A phenylalanine near the end of a short helix marks this site on a bacterial TfoX N-terminal domain-containing protein. Beside it runs a helical face that mixes nonpolar and acidic side chains. The binder is a nanobody, numbered sequentially along its chain. Every structure and every verdict on binding here comes from computation, not experiment.

Target: MATTQEFADKVCRRMAPFGNVRRRKMFGEYLVYVNERPVLTLCDNRVFVKKLPQVAVLMADAECGYPYEGAKEAYLLNLGDDARIDALLPMLMEHTPLPKPRKKKSE

Starting nanobody: QVQLQESGGGLVQAGGSLRLSCAASGSITEESIITWYRQAPGKQREWVATMGRYGGLLYASSVEGRFTLSRDNAKNTVYLQMNSLKPEDTAVYYCNLFEKRRFYWGQGTQVTVSS

Co-folded model of the target and the binder:
Amino acid sequence: MATTQEFADKVCRRMAPFGNVRRRKMFGEYLVYVNERPVLTLCDNRVFVKKLPQVAVLMADAECGYPYEGAKEAYLLNLGDDARIDALLPMLMEHTPLPKPRKKKSE
Amino acid sequence: QVQLQESGGGLVQAGGSLRLSCAASGSITEESIITWYRQAPGKQREWVATMGRYGGLLYASSVEGRFTLSRDNAKNTVYLQMNSLKPEDTAVYYCNLFEKRRFYWGQGTQVTVSS
């Protein structure tokens, strides 16, 4: 199933306190960026967090799953768990790599 | 710009207590996120506890029930009360403030727990 635009909007609003938020839609998923770092993946109206070593203790009890076929296992984030989100997002913003620059379009 | 100063570290025997302080040069608000981290020699920095927006509290399982966050708004200070200390708690403890989309770090305070 795809992630709805309404769900993506809700997630982006929830991230707004942490920085400049944008999203990128690809094939029914979204990548959510805070200050240009891709901190969340949205699939099937669920929120996934990459298993960075720096967040492992915080996310030790989190359910895990696969955002899509062929993806690495990721933590599921409960969007209503405000205390965990407040601990998590600063860590993700510090430790999530900036994406590679996009290749120039062929002309 | 906010400056943070940790204090209250030291040497203590196992089973003892320490209270760490993180004093901020500016106001700590309801939208402030204050996190304690620790780093033992040769290890990665590890999350300990967070006081989130509007006072939500979250603790690492290794410290839950032994460590308590609190704050004194008049002093712009957050405290980490550490009870029943274990040698495994030996580390440099760092205070982090996330406020108005910016990070602020203290210099750290050493906690050493002898057996």

At the start, CDR3 lies by the target's Phe18, Pro90 and Met93, while CDR1 and CDR2 meet the region around Asp86. The framework reaches the target's Val57, Leu58, Met91 and Glu94. Each design is compared with the template, meaning the best design so far.

## Design 1: positions 58 and 101

With Leu58→Glu in CDR2 and Arg101→Ser in CDR3, predicted affinity falls sharply. In the template, the binder's Leu58 rests against the target's Ala83 and Arg84, and Arg101 hydrogen-bonds to the target's Asn20 and the backbone of Ala16 and Gly19. The variant cannot be placed reliably, and the pairing hides which substitution matters.

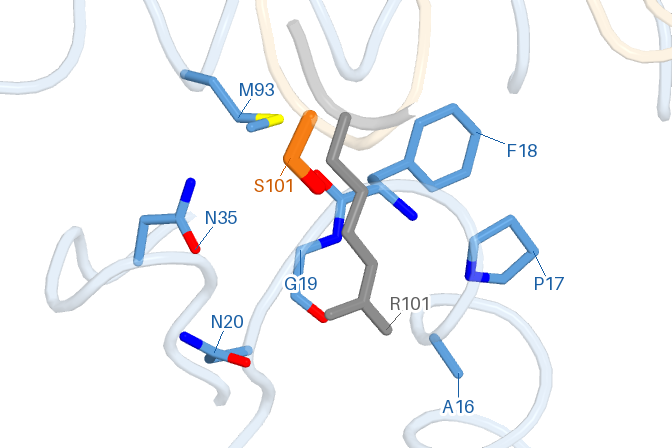
Arg101→Ser overlaid on the template's pose, with the old side chain gray, the new one orange and target residues, including Phe18 and Asn20, blue. Each close-up shows one of several predicted models, with close polar atoms joined by dashes; the text counts only contacts that most of the models share.

## Design 2: position 98

Phe98→His in CDR3 is predicted to weaken binding. Phenylalanine spans the target's Phe18, Pro90 and Met93, whereas histidine retains only Phe18. The smaller, more polar ring probably covers this hydrophobic patch less well.

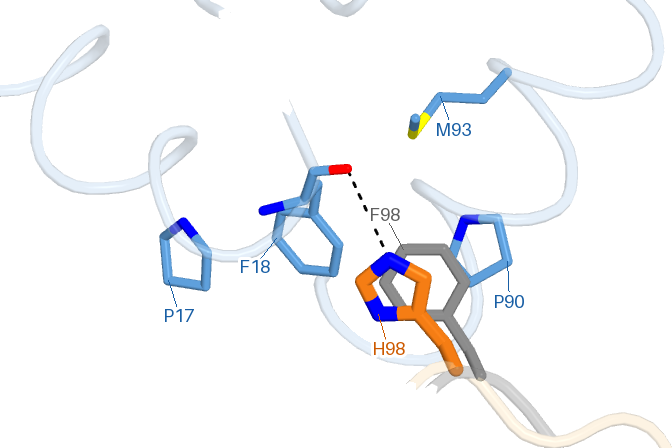
Phe98→His beside the target's Phe18, Pro90 and Met93.

## Design 3: positions 98 and 101

Combining Phe98→Lys and Arg101→Pro in CDR3 underperforms badly in silico. No dependable pose emerges. Lysine brings charge to the hydrophobic patch, while proline removes arginine's hydrogen-bond donors and constrains the loop, so either could be responsible.

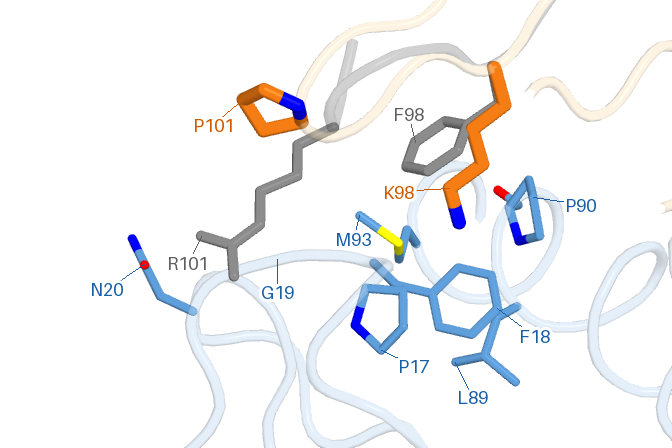
Phe98→Lys and Arg101→Pro overlaid on the template's pose, near the target's Phe18, Pro90 and Met93.

## Design 4: position 100

Lys100→Gly in CDR3 is predicted to be neutral, and the template stays. Neither residue consistently touches the target. Neighboring Arg101 loses its hydrogen bond to the target's Gly19 backbone at no evident cost.

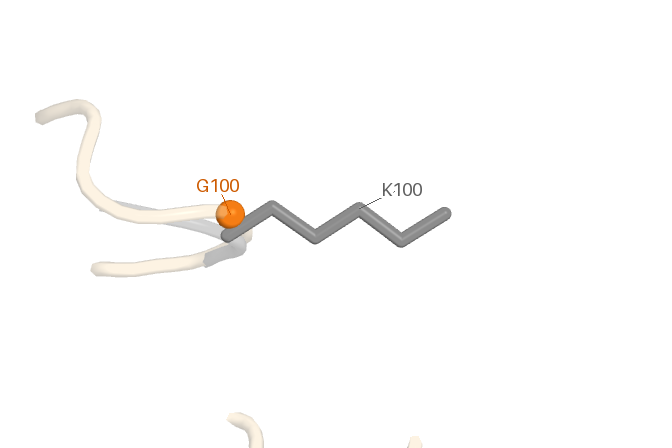
Lys100→Gly, with no target residue close enough to draw.

## Design 5: position 58

The binder's Leu58→Val is predicted to be strongly deleterious. The model no longer settles on a pose. Valine is still hydrophobic but is shorter and branches nearer the backbone, suggesting that contact with the target's Ala83 and Arg84 needs leucine's reach or shape.

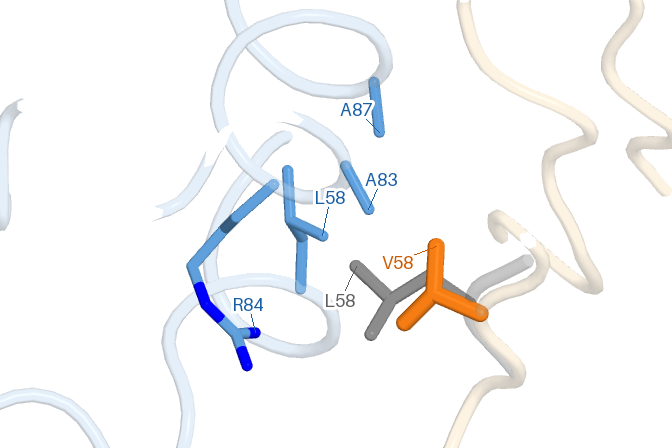
Leu58→Val overlaid on the template's pose, near the target's Ala83 and Arg84.

## Design 6: position 103

Phe103→Leu in CDR3 outperforms in silico and becomes the template. Phenylalanine lay against the target's Pro90 and Met93; leucine only grazes Pro90 and Glu94. Arg101 also loses its hydrogen bond to the target's Gly19. These sparser contacts do not explain the gain.

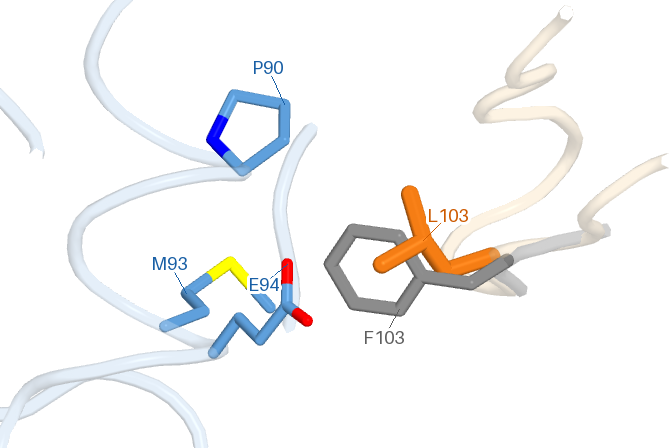
Phe103→Leu beside the target's Pro90, Met93 and Glu94.

## Design 7: positions 33 and 52

Ile33→Ser in CDR1 with Gly52→Lys in CDR2 makes the nanobody far less likely to bind, by the model. Ile33 had rested against the target's Phe18 and Asp86, and Gly52 had just brushed Asp86. The variant has no trustworthy placement. Lost nonpolar surface or added bulk could each be the cause.

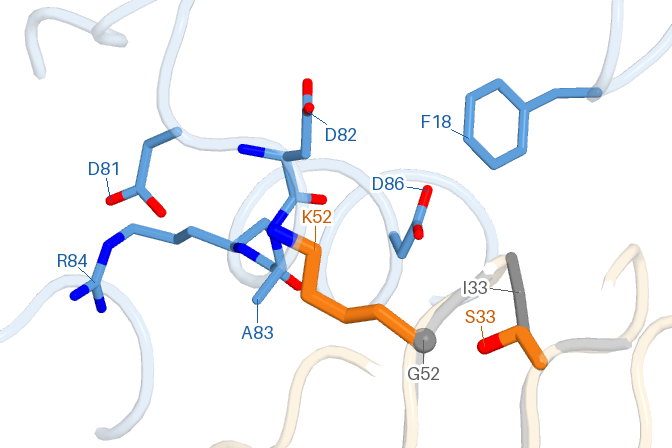
Ile33→Ser and Gly52→Lys overlaid on the template's pose, near the target's Phe18 and Asp86.

## Design 8: position 103

Predicted affinity falls with Leu103→Asn. Where leucine made light contact, asparagine hydrogen-bonds to the target's Glu94 and Pro90 backbone, and the binder's Trp105 also engages Glu94. However, framework Arg45 loses its salt bridge to Glu94 and its hydrogen bond to the target's His95. The new bonds seem a poor trade for the old.

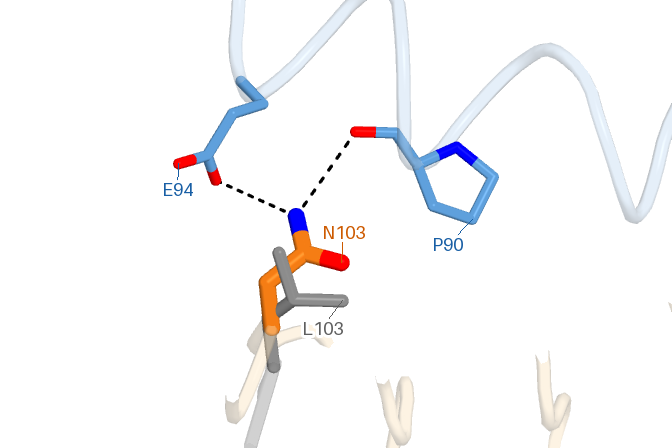
Leu103→Asn beside the target's Pro90 and Glu94.

## Design 9: position 30

Glu30→Asp in CDR1 leaves predicted affinity about level and is not kept. The charge is unchanged, and neither side chain has a lasting contact with the target.

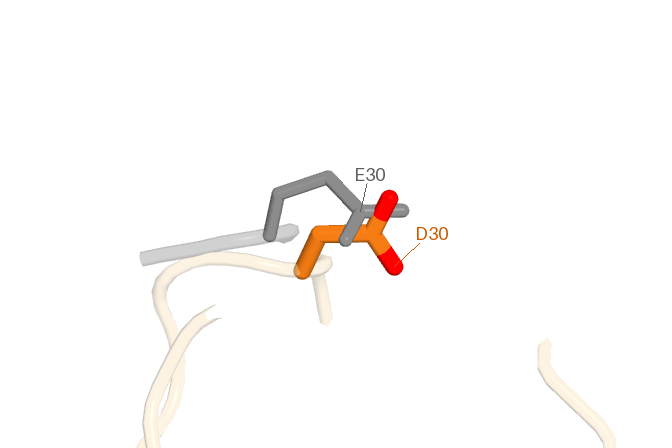
Glu30→Asp, with no target residue within drawing range.

## Design 10: positions 54 and 56

Together, Tyr54→Gly and Gly56→Thr in CDR2 are predicted to strengthen binding, and both join Leu103 in the template. Position 54 stays clear of the target. Threonine settles against the target's Ala83, which Gly56 had only skimmed. That added packing is a plausible benefit, but glycine at 54 may also help the loop turn, and neither substitution is tested alone.

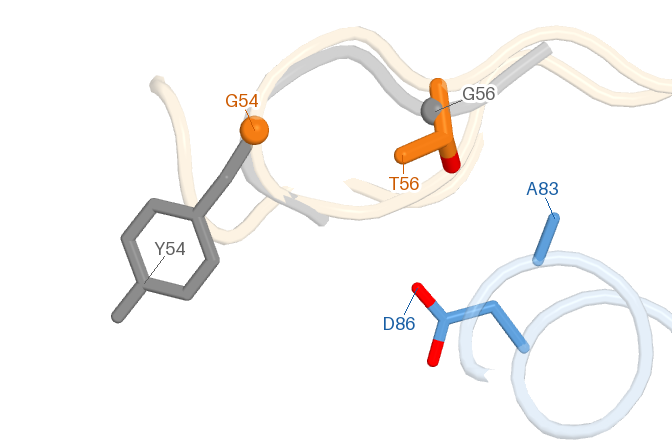
Gly56→Thr and Tyr54→Gly, with the target's Ala83 and Asp86.

## Design 11: position 50

Thr50→Leu in CDR2 underperforms in silico. Threonine contacts the target's Ala87, and leucine extends to Asp86 as well. The larger nonpolar group may crowd the helix or shield that carboxylate from water.

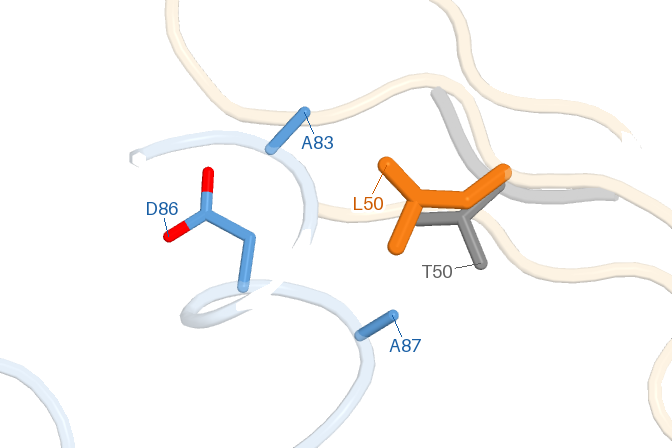
Thr50→Leu beside the target's Asp86 and Ala87.

## Design 12: position 50

Thr50→Gly is predicted to be deleterious. Position 50 loses contact with the target's Ala87, although the binder's Trp47 now touches it. With both a larger and a smaller residue faring worse, threonine appears to suit the available space.

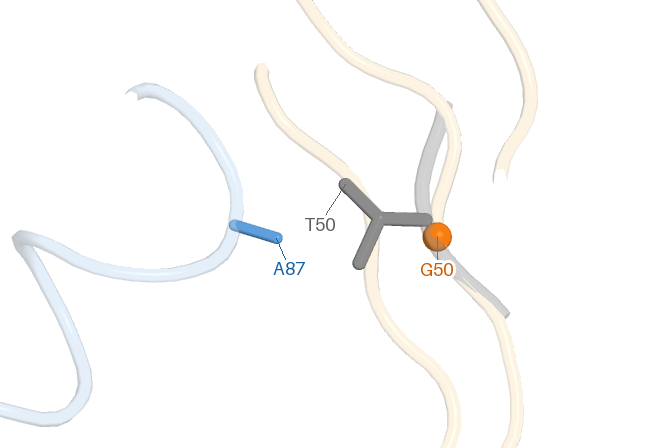
Thr50→Gly beside the target's Ala87.

## Design 13: position 52

Predicted affinity falls steeply with Gly52→Glu in CDR2. No reliable complex forms in the model. Glycine sits just off the target's Asp86, so glutamate could introduce both crowding and charge repulsion.

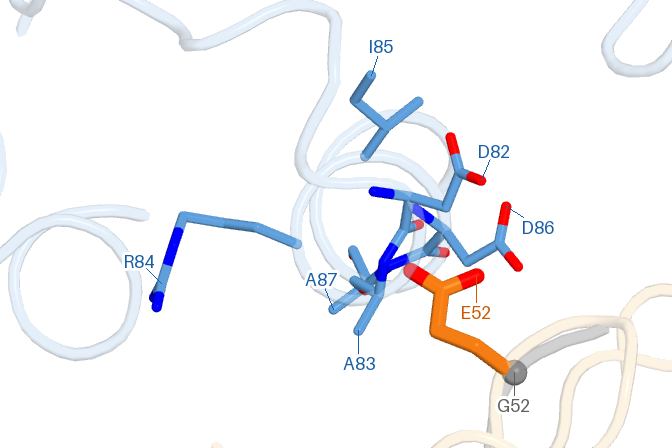
Gly52→Glu overlaid on the template's pose, near the target's Ala83 and Asp86.

## Design 14: position 58

The binder's Leu58→Asp is predicted to weaken binding greatly. Its placement becomes uncertain, even though aspartate might seem a natural partner for the target's Arg84. Alongside the valine and glutamate designs, this suggests that leucine's nonpolar fit against Ala83 and Arg84 matters more than an opposite charge.

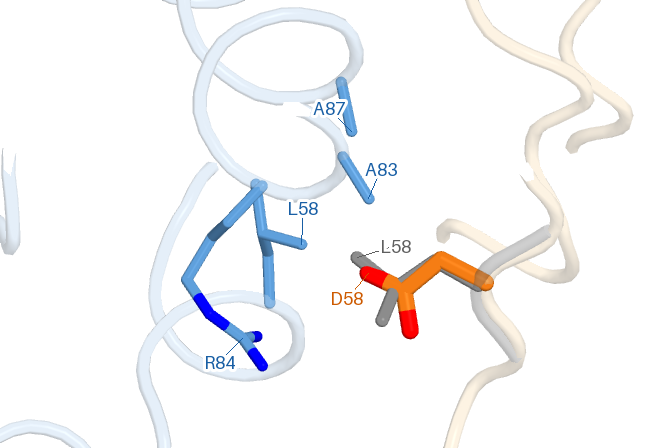
Leu58→Asp overlaid on the template's pose, near the target's Ala83 and Arg84.

## Design 15: positions 56 and 98

Thr56→Asn in CDR2 with Phe98→Tyr in CDR3 is less likely to bind, by the model. Asparagine keeps the contact with the target's Ala83 and adds a hydrogen bond to Asp86. Tyrosine retains the hydrophobic patch and bonds to the target's Phe18 backbone. The binder's Ile33 and Leu103 gain contacts too. Nothing here explains the decline, though new polar contacts must repay the cost of shedding water.

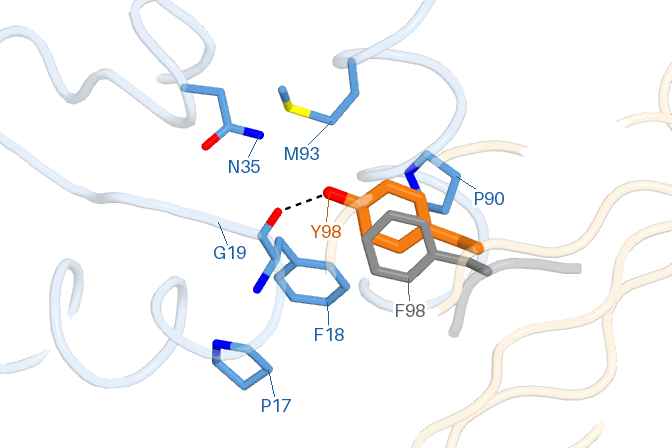
Phe98→Tyr beside the target's Phe18, Pro90 and Met93.

## Design 16: position 52

Gly52→Arg underperforms by a wide margin in silico. Arginine could in principle pair with the target's Asp86, which glycine brushes, yet no convincing pose results. Since both charges fare badly here, lack of room or a need for glycine's backbone flexibility is the likelier reason.

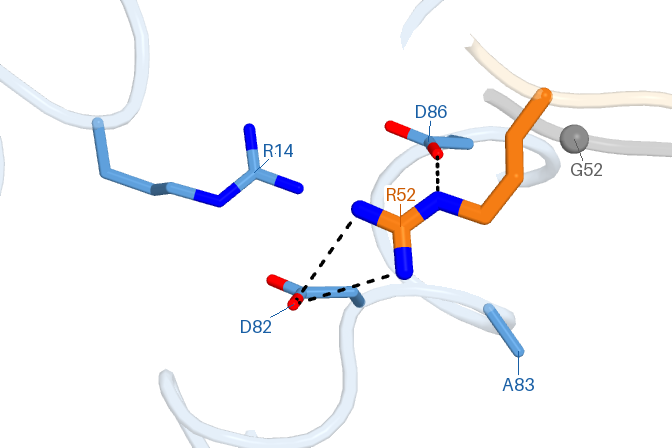
Gly52→Arg near the target's Arg14, Asp82 and Asp86.

## Design 17: positions 33 and 98

Ile33→Asp in CDR1 with Phe98→Tyr in CDR3 is predicted to be highly deleterious. The model cannot dock it with confidence. Tyr98 was compatible with a pose in design 15, so suspicion falls on aspartate, which puts a negative charge where isoleucine met the target's Asp86. The pairing leaves this unproven.

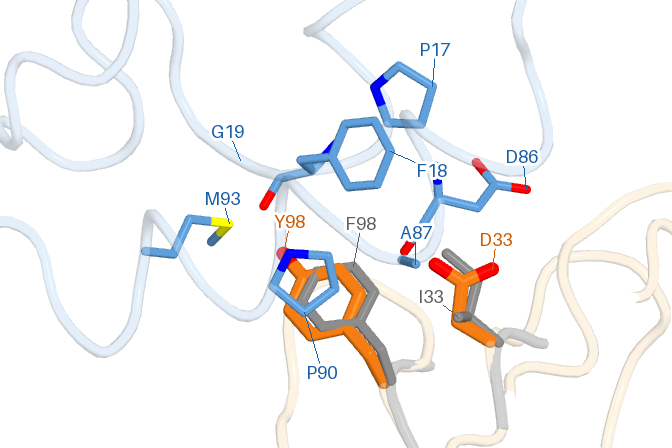
Phe98→Tyr and Ile33→Asp overlaid on the template's pose, near the target's Phe18, Asp86 and Pro90.

## Design 18: position 101

Arg101→Gly in CDR3 is predicted to be neutral and is not adopted. Arginine's hydrogen bonds to the target's Ala16 and Asn20 disappear. Glycine instead bonds backbone to backbone with the target's Phe18, and Leu103 sits more firmly against Pro90 and Glu94, perhaps compensating. Losing arginine is therefore unlikely in itself to explain designs 1 and 3.

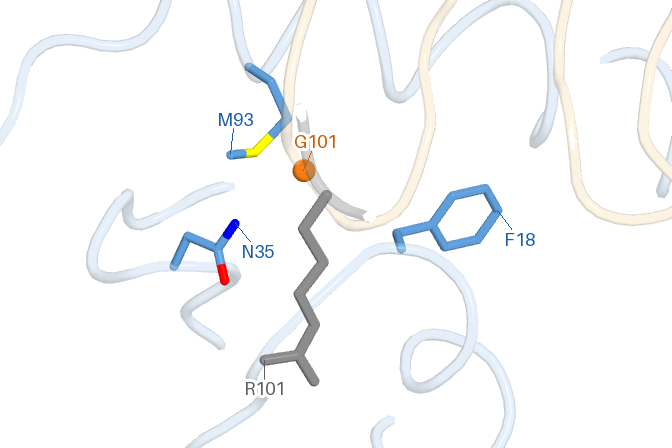
Arg101→Gly near the target's Phe18, Asn35 and Met93, with the template overlaid on the new pose.

## Design 19: positions 28 and 101

Ile28→Leu in CDR1 with Arg101→Gly in CDR3 performs about like the template in silico, and neither is kept. Position 28 has no regular target contact before or after. Gly101 only skims the target's Phe18 and Asn35. Leu103 again packs more closely, while framework Tyr37 and Trp47 lose contact with the target's Met91 and Val57, respectively. Arginine's side chain again appears dispensable.

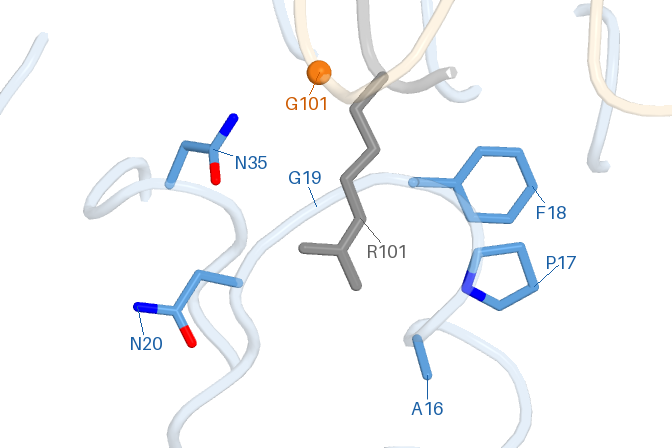
Arg101→Gly near the target's Ala16, Phe18, Asn20 and Asn35.

## What this target wants

The best design is design 10, carrying Tyr54→Gly, Gly56→Thr and Phe103→Leu. Its modelled interface is confident, and it far outperforms the start in silico.

Final nanobody: QVQLQESGGGLVQAGGSLRLSCAASGSITEESIITWYRQAPGKQREWVATMGRGGTLLYASSVEGRFTLSRDNAKNTVYLQMNSLKPEDTAVYYCNLFEKRRLYWGQGTQVTVSS

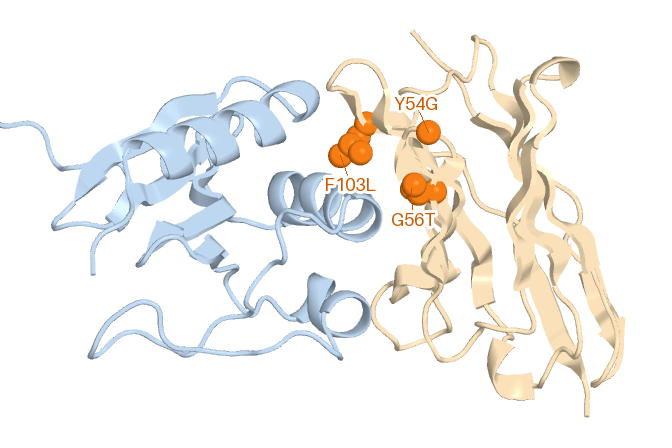
The final complex, with the target pale blue, the binder pale orange and side chains that differ from the start as orange spheres.

The predictions favor close nonpolar fit: binder Phe98 across the target's Phe18, Pro90 and Met93, and binder Leu58 against Ala83 and Arg84. Along that helix, they favor a compact threonine at binder position 50 and glycine at 52. Thr56 is favored together with Gly54, and leucine at 103 over phenylalanine or asparagine. Ile33 is worth keeping, though it is only ever changed in pairs.

The final model also uses salt bridges from binder Arg45 to the target's Glu94 and from Arg53 to Asp86, plus framework Tyr37 and Trp47 against Met91. None of these is tested by substitution. Binder positions 28, 30 and 100 tolerate the changes tried, and 101 tolerates glycine.

The predictions argue against bulky side chains at 52, shorter or acidic ones at 58, and more polar ones at 98 or 103. Extra hydrogen bonds alone do not make a design more likely to bind in these models.